# Reading a nanobody's interface with an XRE family regulator

The target, a bacterial XRE family transcriptional regulator: MTKKELIGARIKSLRNSKNITQEQLSERTGINPKYLSSIERGKENPTLNTLIRLSETLDVDLWEVFEFVQEESPVMRKNLLISLINEANDEQLKLAVKIFRAIMH

The starting nanobody: QVQLVESGGGLVRPGGSLRLSCAASGSIFGLSRMGWYRQAPGKQRELVARILTDGTTEYADSVKGRFTISRDNAKNAVYLQMNSLKPEDTAVYYCNARNILLRGGDYWGQGTQVTVSS

Backbone model:
């Protein structure tokens, strides 16, 4: 996924979590409905002002728009864990093995 | 830190008007979305009106056409003009400020009572 697609998907996810339709969000923000749909599909490069307006209307902090990890696939979750393992020191690895053994039983 | 102090509440007859004021302290007022919420006894707090940092306004359906939100960034103040008041508008009204550029940048006043009664 491109960065624009990740941001668009995140905006859609935040909107859905608030039980707000695209039509309702378009009305509340004054953003054109086709433009909002294109933003959510990752077809647009929205301005900072547009992202601020969306965040204020949705009652989310701006940083939440960029928090893609909540929509990760199983493959992405696996890759994150591998990266953490590769960065871990020996004490962290010992603890991680104990935790994974506990989870897997 | 942002402090919010509401004023202008009171008792009014149906069909009357009140103007609520919210004075904000702090240097980031102009960077904050401002709003009015209300809570009647035994009910959940609900949005009444918001004014975004760019001046865009939003109203609950129940108050559209009767209430007007405005802001004065020079005075660090937000106002709610309430016209054609009804008994169902009776509630404690809270001023809210939210700065979406900060984590947990959500602030509330102590509230002001509005009572609409014959």
């Amino acid at each position: 996924m491109t960065k624009k697609e990740l941001i668009g998907a995140r905006i859609k996810s935040l909107r859905n979590s608030k039980n707000i339709t695209q039509e309702q969000l378009s009305e509340r923000t004054g953003i054109n409905p086709k433009y909002l749909s294109s933003i959510e599909r990752g077809k647009e490069n929205p301005t900072l002002n547009t992202l601020i307006r969306l965040s204020e209307t949705l009652d989310v902090d701006l940083w939440e728009v960029f928090e893609f990890v909540q929509e990760e696939s199983p493959v992405m979750r696996k890759n994150l864990l591998i990266s953490l393992i590769n960065e871990a020191n020996d004490e962290q690895l010992k603890l991680a093995v104990k935790i994974f053994r506990a989870i897997m039983h | 830190q942002v402090q919010l102090v509401e004023s202008g509440g009171g008792l009014v007859r149906p069909g009357g008007s009140l103007r609520l004021s919210c004075a904000a302290s702090g240097s980031i007022f102009g960077l904050s979305r401002m709003g009015w919420y209300r809570q009647a006894p035994g009910k959940q707090r609900e949005l009444v009106a918001r004014i975004l940092t760019d001046g865009t306004t939003e109203y609950a359906d129940s108050v559209k056409g009767r209430f007007t939100i405005s802001r004065d960034n020079a005075k660090n103040a937000v106002y709610l003009q309430m016209n054609s008041l009804k008994p169902e508008d009776t509630a404690v009204y809270y001023c809210n400020a939210r700065n979406i550029l900060l984590r947990g940048g959500d602030y509330w006043g102590q509230g002001t009572q509005v009572t609409v009664s014959s």

The site is mostly helical, spanning target Glu27 to Thr29 and much of Asn49 to Glu64, with a loop at Asp59 to Asp61. It offers both acidic side chains and the basic Arg28 and Arg53. Numbering runs sequentially along each chain, without an antibody scheme.

Nothing here is measured: structures and outcomes alike are computed. Each mutant is built from and compared with the current lead, initially the starting nanobody.

## T53D and R103Y

Does the nanobody attach better after T53D and R103Y?

Prediction: No, it should attach less well. In the lead, CDR2 Thr53 hydrogen-bonds to target Glu56, and CDR3 Arg103 rests against target Trp63. The mutant has no reliable pose. Aspartate may repel Glu56, but the two mutations cannot be separated.

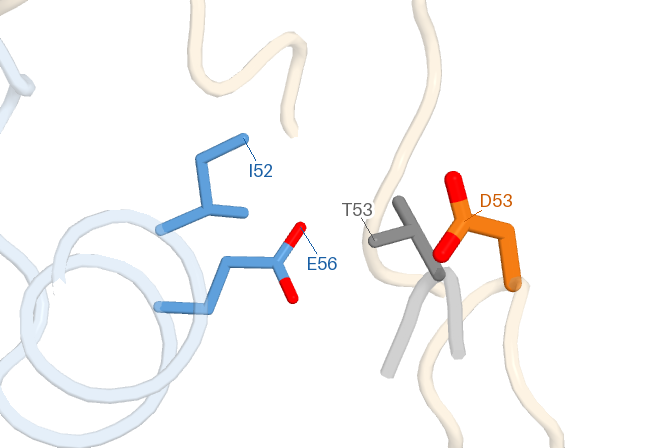
T53D near target Ile52 and Glu56, with the old side chain gray, the new one orange and target residues blue. Only one of the repeated predictions is pictured each time, with dashes for its possible hydrogen bonds; only those that persist from model to model count as bonds in the text.

## T53V and R103K

Consider T53V with R103K: does binding drop?

Prediction: Yes, computed binding drops, and the pose is uncertain. Valine lacks the hydroxyl Thr53 offers target Glu56, while lysine keeps arginine's charge without its flat end. Either could matter.

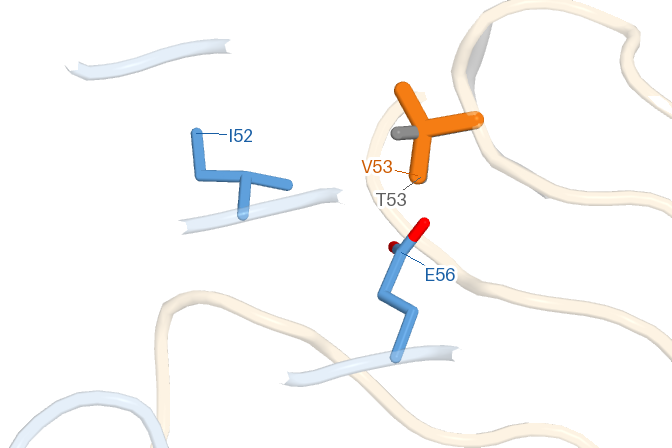
T53V near target Ile52 and Glu56.

## L52H and G104K

Does the nanobody bind better with L52H and G104K?

Prediction: No, it is expected to bind worse. CDR2 Leu52 lies against target Glu56, and CDR3 Gly104 grazes target Asp61. Histidine adds polarity and lysine restricts the backbone, but without a dependable pose neither can be blamed.

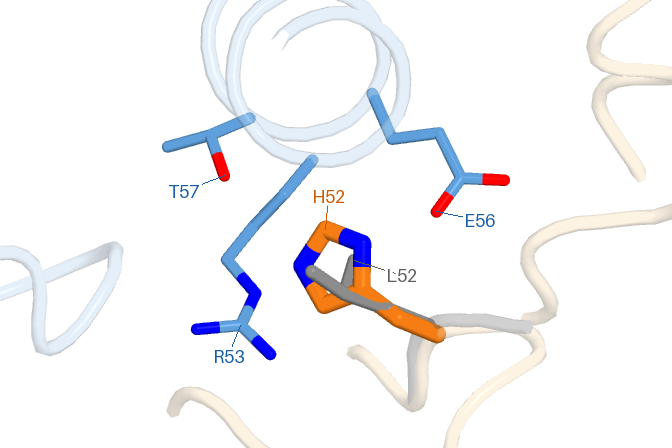
L52H near target Arg53, Glu56 and Thr57.

## R98K and I100K

Can you say whether R98K with I100K improves attachment?

Prediction: No, modelled attachment weakens, with no trustworthy pose. In CDR3, Arg98 forms salt bridges with target Asp59 and Asp61, while Ile100 nestles among target Ile52, Ser55, Glu56, Asp61 and Leu62. Positive charge alone apparently cannot replace this pair's fit.

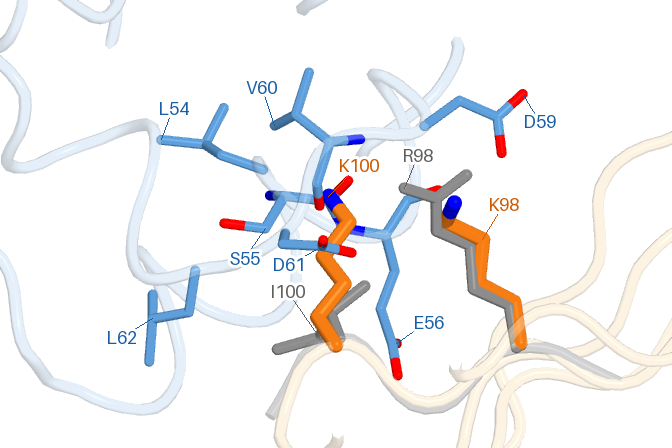
R98K and I100K near target Ser55, Glu56, Asp59, Asp61 and Leu62.

## D54Q

Judge D54Q: does binding fall?

Prediction: Yes, it is expected to fall. CDR2 Asp54 forms a salt bridge with target Arg53. Neutral glutamine cannot, which may be why the mutant finds no convincing pose.

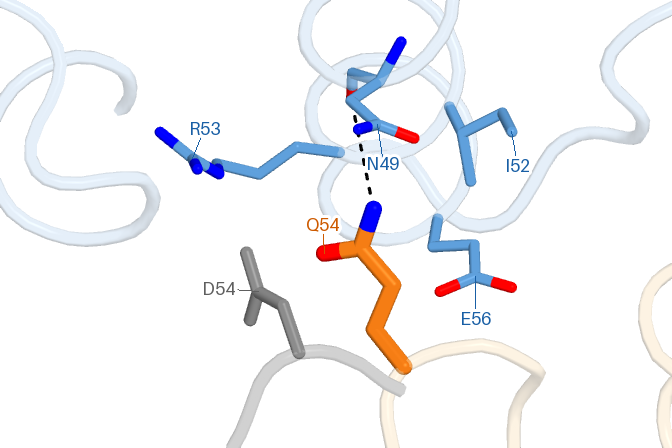
D54Q near target Asn49 and Arg53.

## E58W

Is binding better with E58W?

Prediction: Yes, modelled binding improves. CDR2 Glu58 trades its salt bridge to target Arg28 for a tryptophan lying against Glu27 and Arg28. The broad ring probably suits those long side chains. Binder Arg50 also escapes the like charge of Arg28, and binder Leu52 reaches target Arg53, although Arg98 loses its bridge to target Asp59. This mutant becomes the current lead.

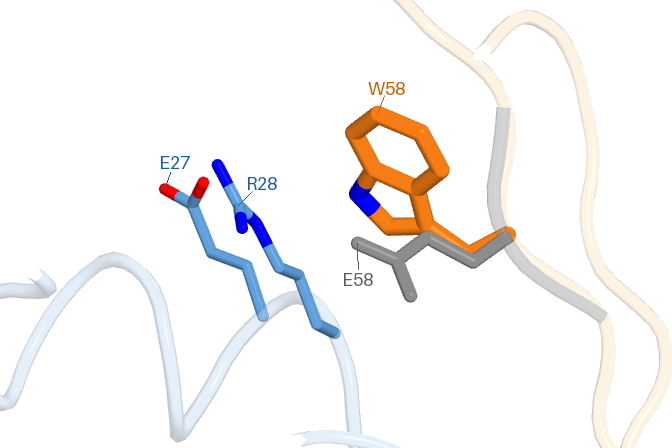
E58W beside target Glu27 and Arg28.

## R103I

After R103I, does the nanobody hold on better?

Prediction: No, it should hold far less well. Short, branched isoleucine replaces the arginine resting on target Trp63. No reliable pose emerges, leaving the cause unclear.

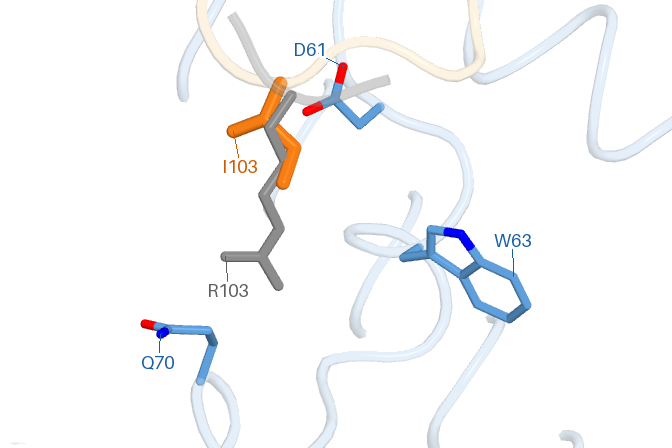
R103I near target Asp61, Trp63 and Gln70.

## R33S

Take R33S: does binding decline?

Prediction: Yes, computed binding declines sharply, and the pose becomes uncertain. CDR1 Arg33 hydrogen-bonds to the backbone of target Glu56 and pairs with Asp59. Serine presumably lacks the reach and charge for that job.

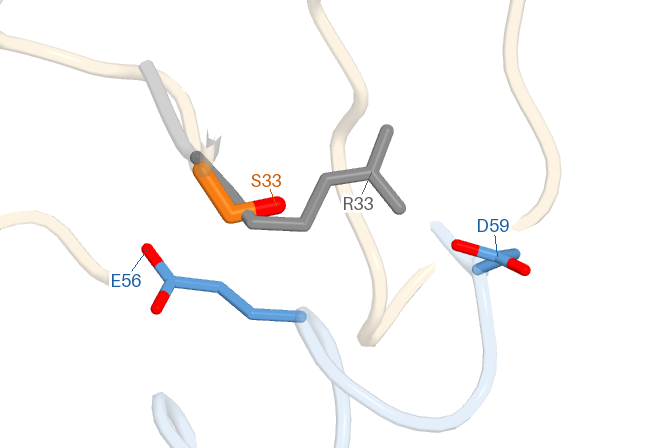
R33S near target Glu56 and Asp59.

## L102I

Does L102I make a better binder?

Prediction: No, expected binding is about the same. Leucine and isoleucine at this CDR3 position both merely brush target Asp61, so little seems at stake. The lead keeps Leu102.

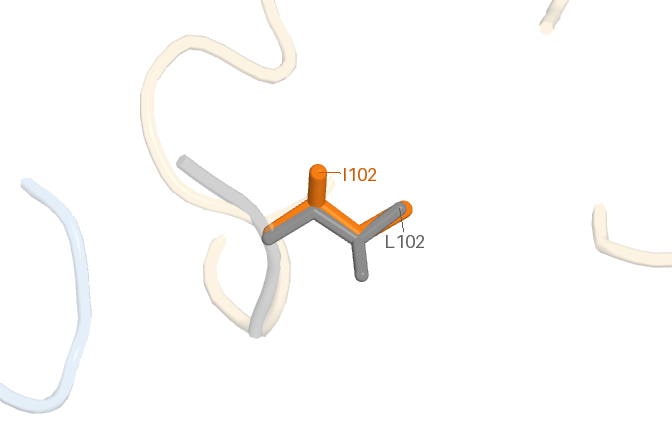
L102I, with no target residue close enough to draw.

## R50T

Would you say R50T strengthens attachment?

Prediction: No, modelled attachment is weaker. CDR2 Arg50 bridges to target Asp59 and hydrogen-bonds to the backbone of Thr57. Threonine, probably too short, makes no lasting contact, and binder Arg103 also leaves target Trp63.

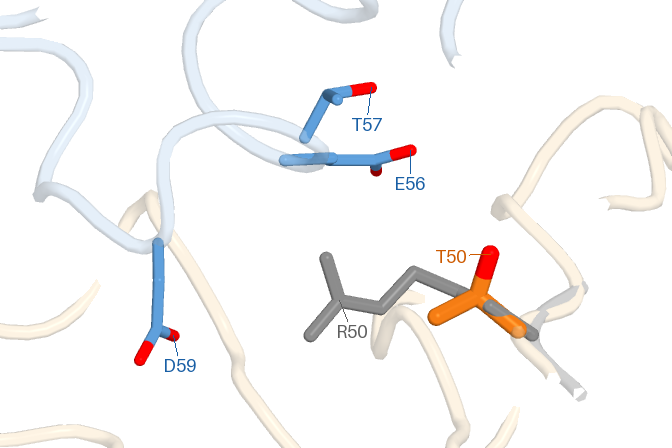
R50T near target Glu56, Thr57 and Asp59.

## R103L

Weigh R103L: does binding suffer?

Prediction: Yes, computed binding drops. Leucine loses arginine's contact with target Trp63 and only skims Asp61. Whether that loss causes the drop is uncertain.

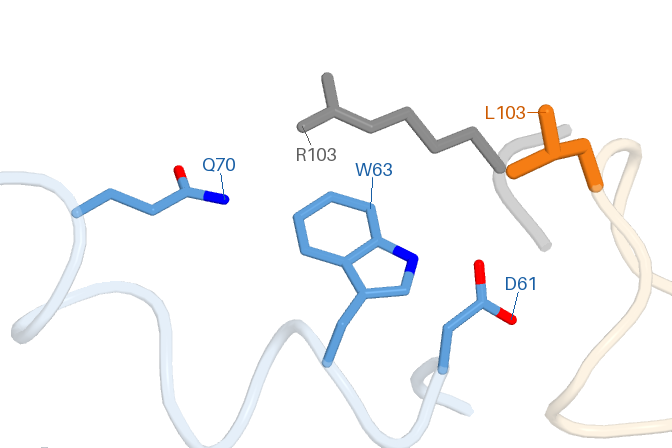
R103L near target Asp61, Trp63 and Gln70.

## I100V

Does the nanobody bind better with I100V?

Prediction: Yes, it is expected to bind better. Valine keeps isoleucine's backbone hydrogen bond to target Leu62 and its packing against Ser55 and Glu56, while exchanging contact with Ile52 for Asp61. The smaller side chain may seat CDR3 more comfortably. I100V joins E58W in the current lead.

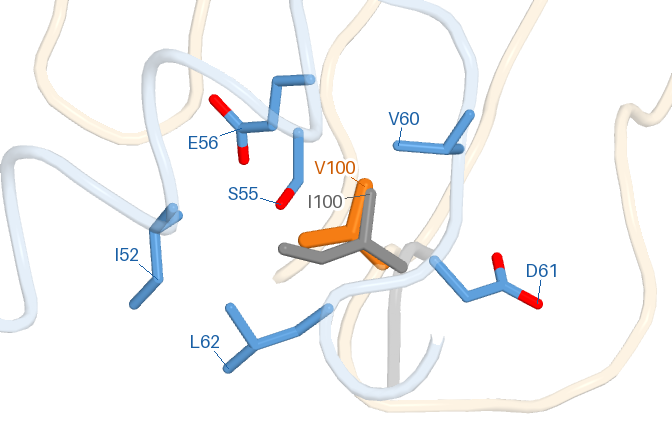
I100V among target Ile52, Ser55, Glu56, Asp61 and Leu62.

## R50F

Is attachment any better after R50F?

Prediction: No, it should be weaker. Phenylalanine lies against target Arg28 and Thr57, and binder Arg98 regains its bridge to target Asp59. Yet, like threonine, it forfeits Arg50's salt bridge and hydrogen bond, suggesting that packing cannot replace them.

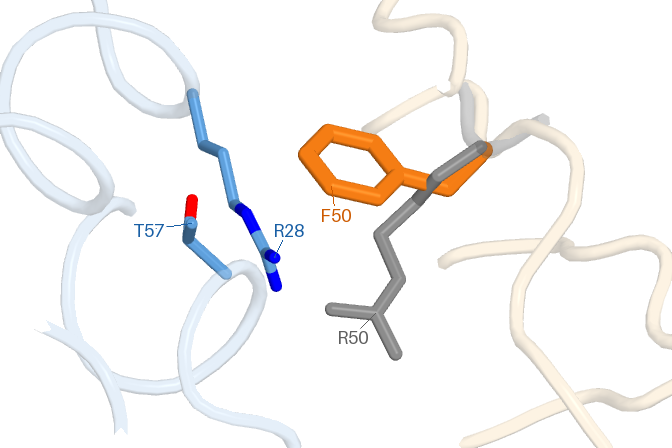
R50F beside target Arg28 and Thr57.

## L52Y and L101N

Assess L52Y with L101N: does binding drop?

Prediction: Yes, modelled binding drops steeply, with no dependable pose. Binder Leu52 sits against target Arg53 and Glu56, while CDR3 Leu101 lightly touches target Ile52 and Leu62. Tyrosine may crowd its place, or polar asparagine may suit its greasy neighbours poorly; neither is tested alone.

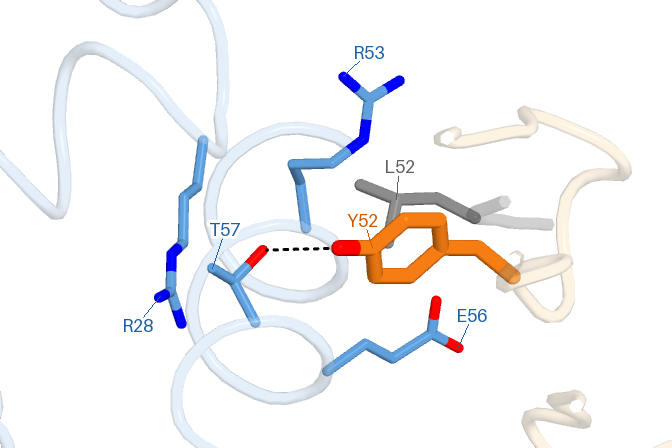
L52Y near target Arg28, Arg53, Glu56 and Thr57.

## R98G

Does R98G improve binding?

Prediction: No, expected binding is far worse. Glycine gives up Arg98's salt bridge to target Asp61, its hydrogen bond to the Asp59 backbone and its packing on that loop. Binder Val100 also loses its backbone bond to target Leu62, so Arg98 probably helps hold CDR3 in place.

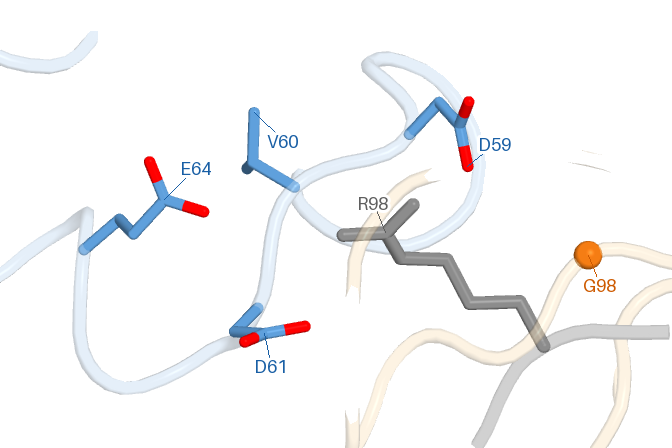
R98G near target Asp59, Val60, Asp61 and Glu64.

## W58D

Can you tell whether W58D helps the nanobody attach?

Prediction: No, it should attach less well. Aspartate still touches target Arg28, but forms no salt bridge and loses tryptophan's contact with Glu27. With both acids trailing tryptophan here, surface area seems more useful than negative charge.

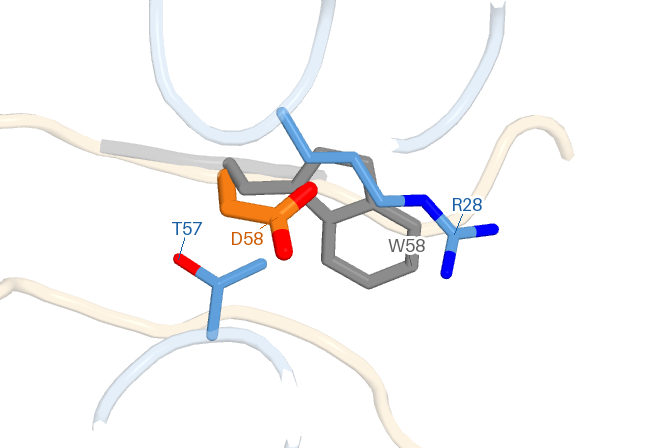
W58D near target Arg28 and Thr57.

## T53S and T56I

Judge T53S with T56I: does binding fall?

Prediction: No, computed binding climbs. Serine keeps Thr53's hydrogen bonds to target Glu56, with less packing. In the same CDR2 loop, Thr56 only grazes target Thr29 and Arg53, whereas isoleucine settles against Arg53, as binder Asp54 now does too. Covering that arginine may help, but neither mutation can claim the gain alone. Both enter the current lead.

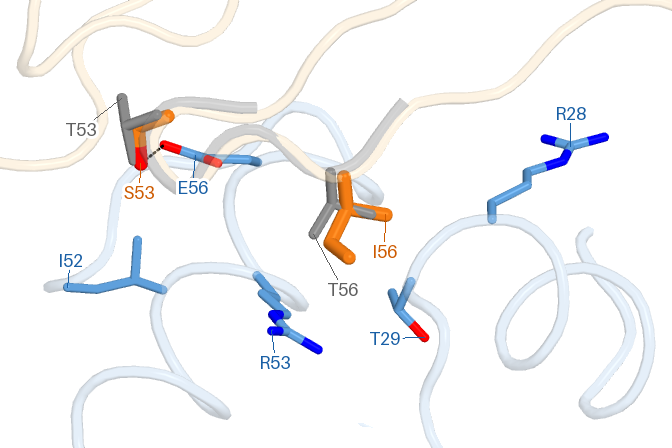
T53S and T56I near target Thr29, Arg53 and Glu56.

## R103P

Is binding better with R103P?

Prediction: No, modelled binding is about the same. Proline gives up target Trp63 and just brushes Asp61, while binder Leu101 gains contact with target Leu62. Leucine at 103 also loses Trp63 yet fares worse than its own lead, so that contact alone cannot explain this position. Arg103 stays.

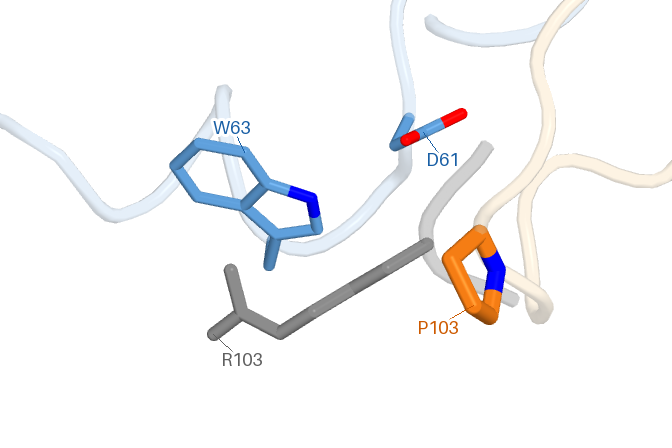
R103P near target Asp61 and Trp63.

## What this target wants

The best design carries T53S, T56I, E58W and I100V. It is predicted to bind far better than the start, with moderate confidence in the interface.

Its sequence: QVQLVESGGGLVRPGGSLRLSCAASGSIFGLSRMGWYRQAPGKQRELVARILSDGITWYADSVKGRFTISRDNAKNAVYLQMNSLKPEDTAVYYCNARNVLLRGGDYWGQGTQVTVSS

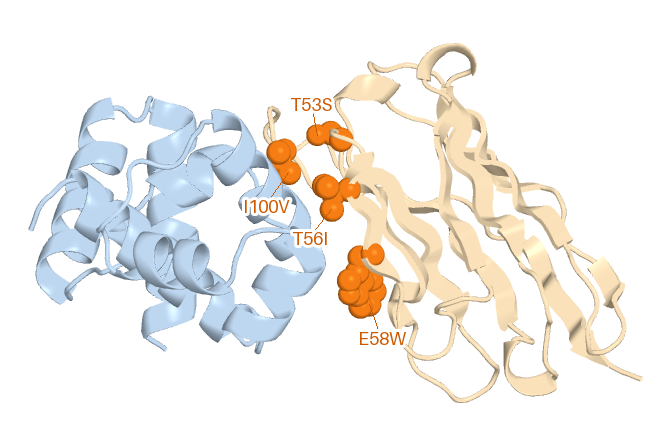
The whole final complex, target pale blue and binder pale orange, with side chains that differ from the start as orange spheres.

The predictions favor arginines at binder positions 33, 50 and 98, which reach the target's Asp59 and Asp61 and the nearby backbone. They favor compact, nonpolar valine at 100, with its backbone bonded to target Leu62.

In CDR2, they favor a broad aromatic at 58 over target Glu27 and Arg28, and an acid at 54 facing target Arg53. The best design also surrounds that arginine with Leu52 and Ile56 and offers target Glu56 a small hydroxyl side chain at 53, though these positions are only tested in paired mutations.

The predictions argue against replacing the three anchoring arginines, neutralizing Asp54, putting an acid at 58, or placing leucine or isoleucine at 103. Charge appears most useful where it has both a partner and the reach to meet it.